Q: An arginine on a loop of the target meets a tyrosine, an aspartate and a glutamate from a 66-residue minibinder. The target is 2,5-dichloro-2,5-cyclohexadiene-1,4-diol dehydrogenase from Pseudomonadota.

Target: MFTLTNKVAIVTGASSGIGRATARLFAEQGASLVVAARRQAELDALVGEIEDAGGTAAALAGDVRDEAYAKALVELAIARFGGLDIAFNNAGAVGAMGPVPDMAPATWHETMDTNLTSGYLAARHQIPAMLERGGGSLIFTSSFVGYTAGMPGMAAYAAAKAGLIGLTQVLAAEYGPRGLRVNALLPGGTDTPGATTTTPEARAFVEGIHALKRMAQPQEIACSALYLASDASSFTTGTALFADGGVSINRT

Starting binder: MTKKQLKELLRNLKIAKAIRFEDFPGFNSYVDTDNPEELEKFERYKEEGIKFLSKLIKKLEKELKK

A model of the two together, with the target as the first chain:
Amino acid sequence: MFTLTNKVAIVTGASSGIGRATARLFAEQGASLVVAARRQAELDALVGEIEDAGGTAAALAGDVRDEAYAKALVELAIARFGGLDIAFNNAGAVGAMGPVPDMAPATWHETMDTNLTSGYLAARHQIPAMLERGGGSLIFTSSFVGYTAGMPGMAAYAAAKAGLIGLTQVLAAEYGPRGLRVNALLPGGTDTPGATTTTPEARAFVEGIHALKRMAQPQEIACSALYLASDASSFTTGTALFADGGVSINRT
Amino acid sequence: MTKKQLKELLRNLKIAKAIRFEDFPGFNSYVDTDNPEELEKFERYKEEGIKFLSKLIKKLEKELKK
């Protein structure tokens, strides 16, 4: 139920962290991968790792805010692998932080474009291709921030990530009859290279706010993405799935 | 503000600060670190966010002190 044999998947934000771990796991489970991020060299390294492990992948670097790039990723999936079955729209960034009255409109738009508009642009081109295959699984990386909890200074990021949940619900309702499942994945603190805390005290605090009293490894979040991508979740659509170690609800 | 309300706000500020460190420092998934202008902007946003949150956290911790 968790295999992706003969499936074609796009993974954005694939050069590190959750995206990288998810691309590797999808390939291990039999998917052909189109991997997407800003830097080609990092993607080429990932493709090499996938191929060395017996998998199949193609890379295309670019900016998810660019509609031509969103289109090109789908075209690459079709040209190289014959179609599109799975899309993991994972690219994102917190952006600028601060009180709303101090946030310039251009800064607000940048964060919205990176985290929300990019998801719309991706889905715009992914959906027609997935429907040609009789359906599939469309996934957005969202956040508990702005959904279940307000974090001071994060207004634009929170609004964008919450917007993906609304987008998820509408797309699930519209395309469910045509075999497309659409879900949001909401990760907690995830232990990634280059993204980790710099002090033992900061790390202890982060671990402590989770019910599980630790951060996730990227592979653990990748497993949640695999659940949503695979037939194991055949009756799961329109949902906000927390893979967060309880951080969104923990008060201890 | 009650002590309970102060503690909840302080917790959320610390979570926001921690999210800054964990989710996307270095942002290989989006930020082009080979572009000096993008890297400078990302680092500036990081520094400004941490400064804003740290200043407010320190202020509220002082107010909560027993």

How do they fit together?

A: That arginine, R38, lies against the binder's central loop and second helix, while the first helix rests on the target's M151, F205 and I209. All structures and outcomes here are computed predictions, with no binding measurements behind them.

Q: What does L9V+R11K do to the binder?

A: It scores below the start. Binder R11 hydrogen-bonds to the target's N250 backbone, and L9 grazes target P152. Lysine may not reproduce that bond, but the variant cannot be placed reliably enough to tell.

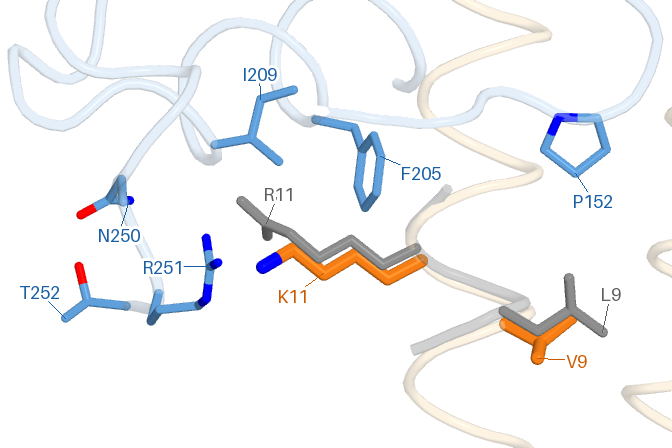
L9V+R11K near target P152, N250 and R251, with old side chains gray, new ones orange and target residues blue. Here and below, any dashes link polar atoms that lie close in one sampled model; some don't hold up in repeat predictions, and the text doesn't count them.

Q: And R11E+K14I+G26H?

A: This also scores below the start. It replaces the same arginine along with K14, which rests on target F205; binder G26 has no lasting contact. The new pose is uncertain, leaving the cause open.

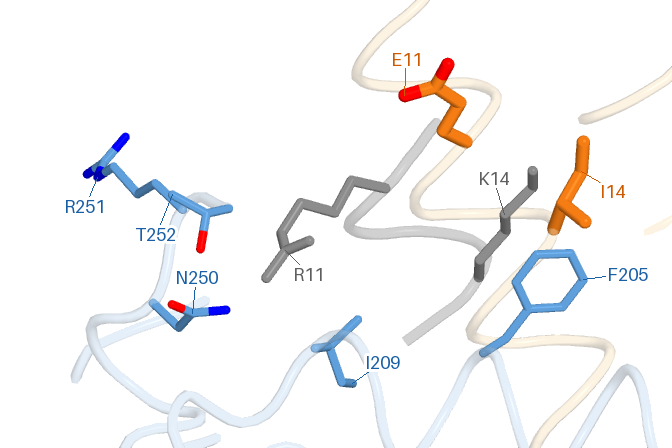
R11E+K14I near target F205, I209 and R251.

Q: How does N12E+F21I+D32Q fare?

A: Far below the start, with no dependable pose. Binder N12 originally lies against target M151 and D32 against target R38, while F21 has no steady partner. Adding charge beside methionine or removing it beside arginine could each hurt.

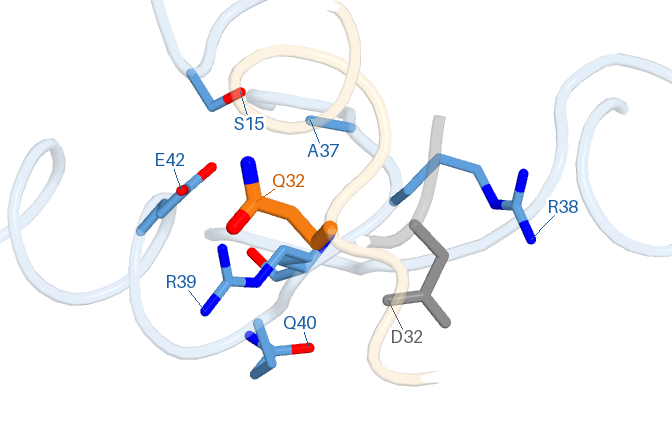
D32Q near target R38 and R39, with the variant overlaid on the earlier pose.

Q: What about F52Y alone?

A: It scores above the start and becomes the running best. Either ring on the second helix covers target G98 and P99, so local contacts don't explain the gain. Farther off, binder S29 gains a hydrogen bond to the target's G92 backbone, and binder F24 leaves target V94 and Y157.

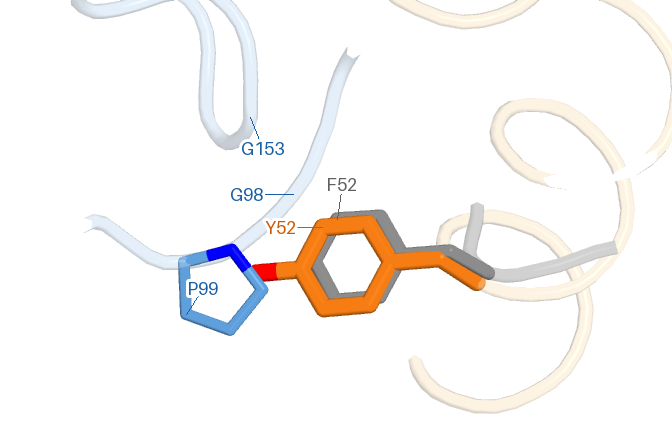
F52Y beside target G98 and P99.

Q: Suppose I15V+A16F+D23Y is added?

A: The variant scores far below the running best and finds no clear placement. Binder I15 nestles among target M151, F205 and I209, a hydrophobic patch that valine may underfill. Binder A16 and D23 only brush the target, and may lack room for rings.

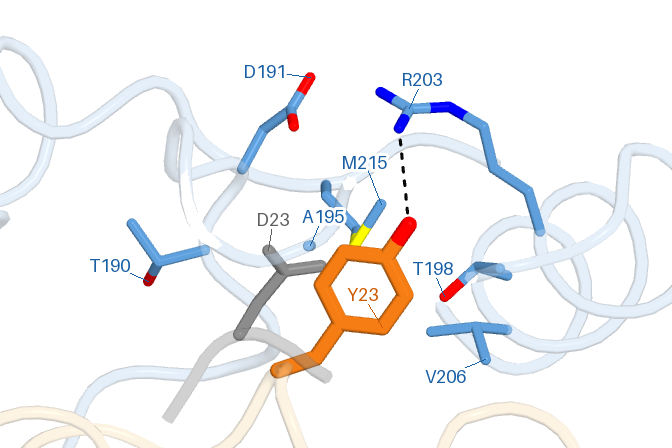
D23Y near target T190, A195 and M215.

Q: What happens with G49V?

A: That single substitution scores far below the running best. Binder G49, in the second helix, just reaches target M97. The variant's pose is unreliable, but a branched side chain plausibly crowds this spot or disturbs the binder's fold.

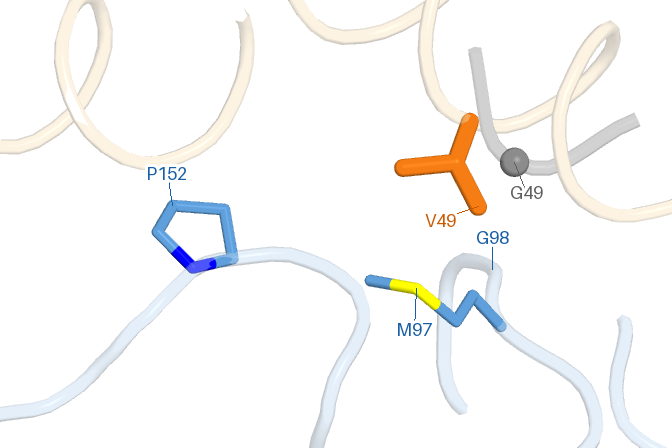
G49V near target M97, G98 and P152.

Q: And Y30D+T33D+Y45D?

A: It scores above the running best, and all three carry forward. Binder D30 gives up tyrosine's broad contacts but stays against target R38 and forms a backbone-to-backbone hydrogen bond with target G92, despite the like charge of target D63 nearby. Binder D33 makes a salt bridge with target R39. Binder D45 still touches target G95 and A96 but loses E110. Acidic groups may suit the two arginines, though no substitution is isolated.

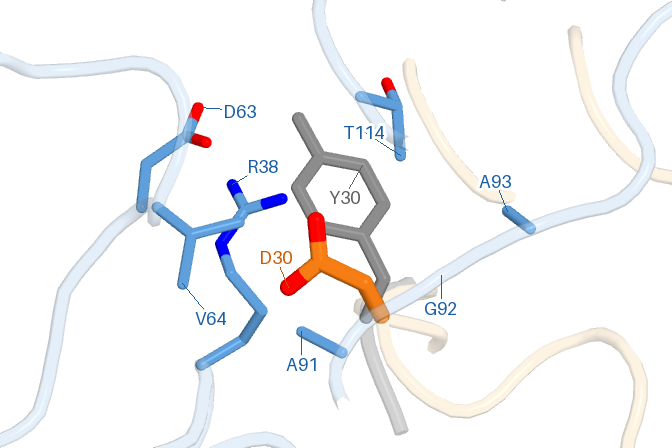
Y30D among target R38, D63 and G92.

Q: Where does L13A+F24D land?

A: Above the running best, which it replaces. Binder A13 keeps only slight contact with target P152. Binder F24 has by now settled among target F144, V206, I209 and their neighbors, whereas D24 merely skims target G194 and A195. The binder shifts, bringing its A16 onto target M154 and its F27 backbone into a hydrogen bond with target S16. The new seating may outweigh the lost packing.

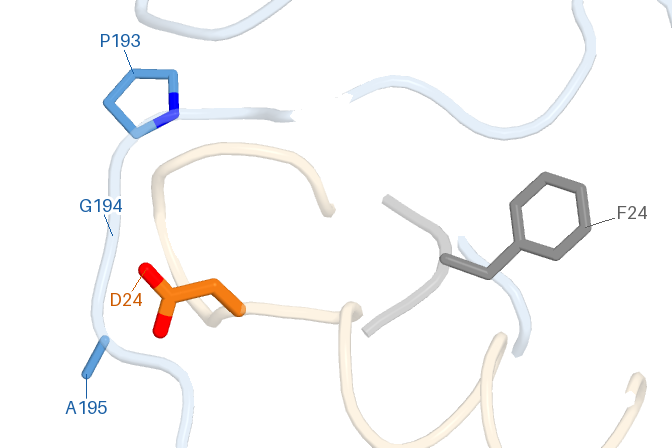
F24D near target P193, G194 and A195, with the old binder overlaid on the new pose.

Q: What does E8F do?

A: It scores below the running best. Binder E8, on the first helix, forms a salt bridge with target R251, which phenylalanine hardly reaches. Losing the charge pair is the likely cost.

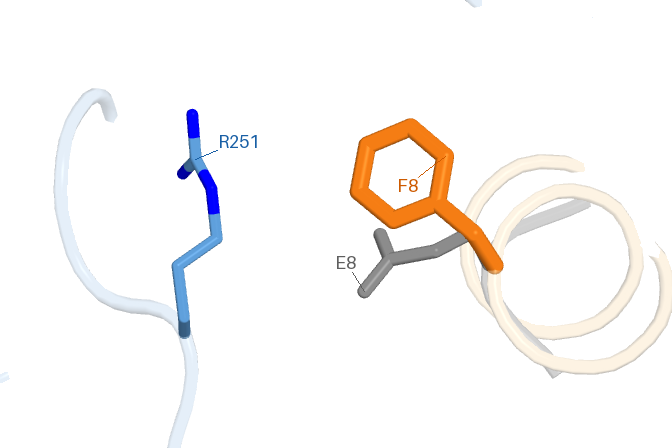
E8F beside target R251.

Q: How about F21E+E22G+D33T?

A: This variant scores above the running best and takes its place. Binder F21 loses its packing on target T198, and both E21 and G22 only graze target T196. The binder's restored T33 holds target R39 by a hydrogen bond instead of a salt bridge. These contacts offer no clear reason for the improvement.

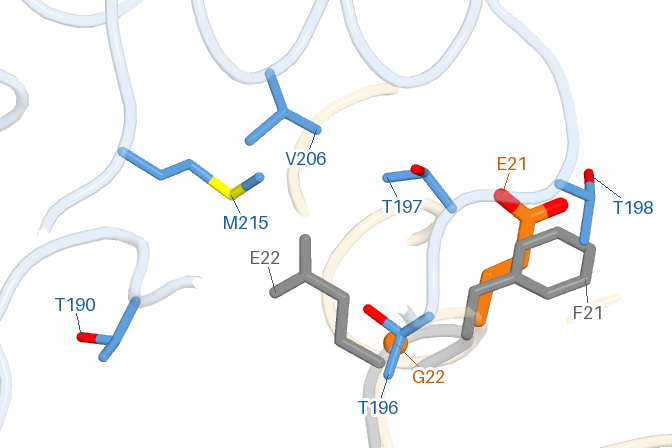
F21E+E22G near target T196, T198 and V206.

Q: And S29R+D45V+Y52S?

A: It scores far below the running best. Binder S52 scarcely reaches target G98 and P99, which the ring covers. Binder R29 trades target A93 for G13, A91 and G92, while its neighbor D30 loses the backbone bond to G92 and its packing on target R38 and A91. Binder V45 keeps target A96. Either the missing ring or the rearranged loop could be responsible.

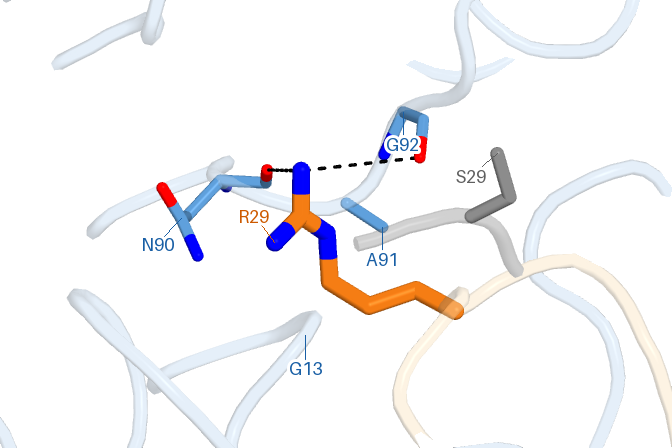
S29R near target G13, A91 and G92, with the old binder overlaid on the new pose.

Q: What comes of A18V+S29N?

A: It scores below the running best, despite added contacts. Binder V18 presses on target F205 and V206, and N29 hydrogen-bonds to target G13, S15, S16 and R38. However, position 29 leaves target A93, and binder D30 leaves target A91. Buried polar groups must shed water, so the new bonds may bring little net benefit.

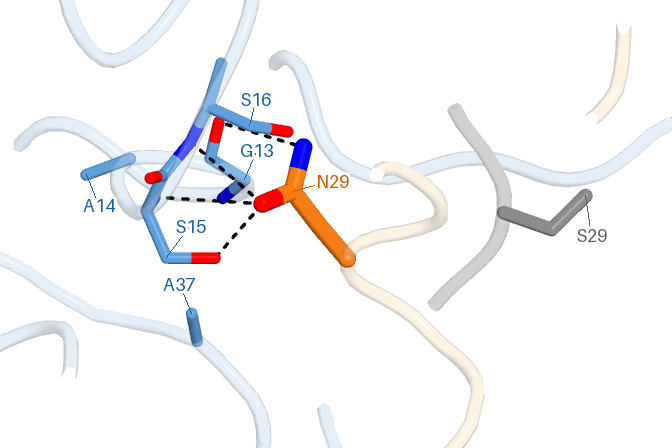
S29N near target G13, S15 and S16, with the old binder overlaid on the new pose.

Q: How does R20M+D30W compare?

A: It scores below the running best. Binder R20 lies along target V94 and M97 and hydrogen-bonds to the G95 backbone; methionine, lacking a side-chain donor, keeps only M97. Binder W30 reaches target R65, A93 and T114 but gives up the G92 bond. Either lost hydrogen bond might matter.

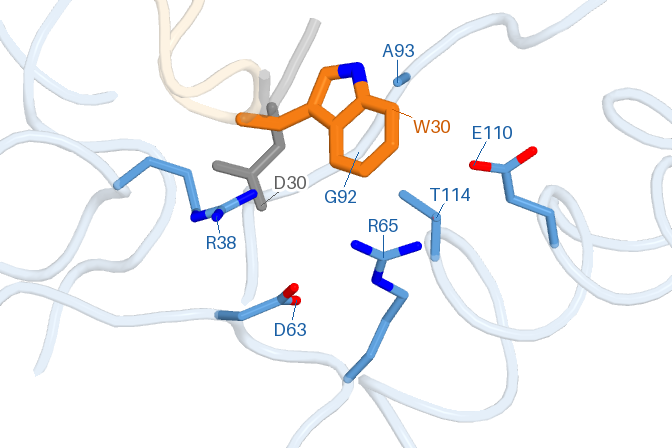
D30W among target R38, R65, G92 and T114.

Q: What about G22F+S29D+D30F?

A: That too scores below the running best. Binder F22 gains packing around target V206 and M215, and D29 hydrogen-bonds to target S15 and S16. But binder F30, like tryptophan, lacks the bond to target G92, and binder T33 loses its bond to target R39. The added packing may not repay the disturbance to the loop.

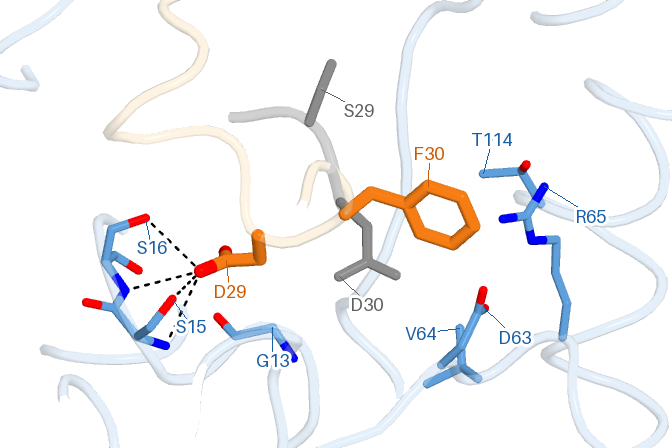
S29D+D30F near target S15, S16, R65 and T114.

Q: And T33D+K41R+D45F?

A: The combination scores below the running best. Binder D33 regains the salt bridge with target R39, R41 keeps the bridge to target E110 without lysine's packing, and F45 touches target G95 as well as A96. These modest changes don't explain the drop.

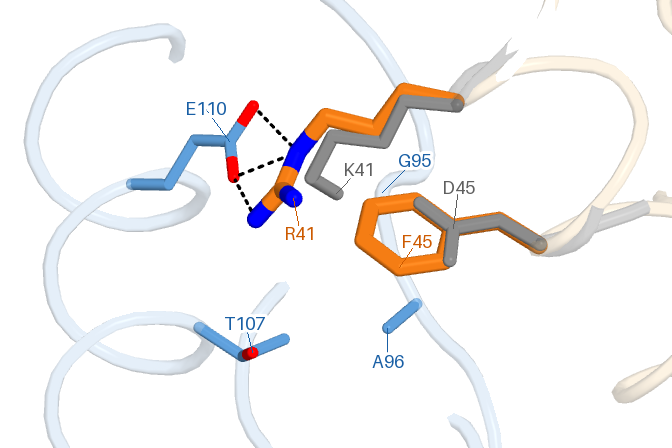
K41R+D45F near target G95, A96 and E110.

Q: Which design is best overall?

A: The one carrying L13A+F21E+E22G+F24D+Y30D+Y45D+F52Y, which scores far above the start and has a confidently predicted interface.

Its sequence: MTKKQLKELLRNAKIAKAIREGDDPGFNSDVDTDNPEELEKFERDKEEGIKYLSKLIKKLEKELKK

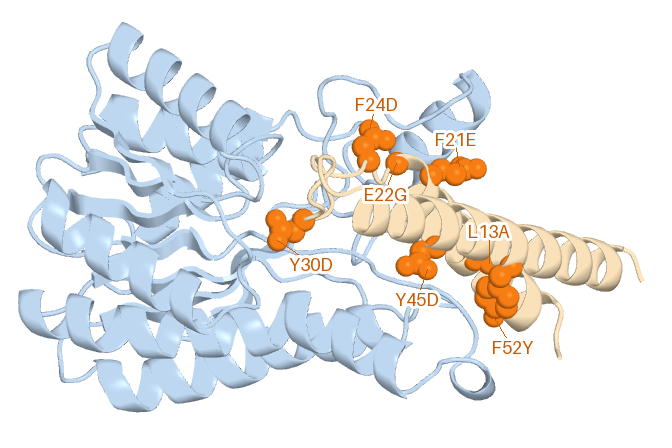
The final complex, with the target pale blue, the binder pale orange and side chains that differ from the start as orange spheres.

Q: So what does this target want from a binder?

A: On the first helix, the predictions favor hydrophobic I15 against target M151, F205 and I209, with A16 and I19 on target M154. Polar anchors flank them: binder E8 pairs with target R251, while binder R11 and R20 bond to the target's backbone.

In the loop, they favor small polar residues: binder S29 on target A93, D30 against target R38 and G92, and T33 on target R39. On the second helix, they favor glycine at 49 and tyrosine at 52 over target G98 and P99, with binder E38 and K41 pairing with target R38 and E110.

The clearest substitutions to avoid are G49V and E8F, each seen alone. Larger residues at binder position 29 and aromatic rings at 30 also look unfavorable, though that evidence comes only from combined substitutions. Extra contact alone does not make a better predicted binder here.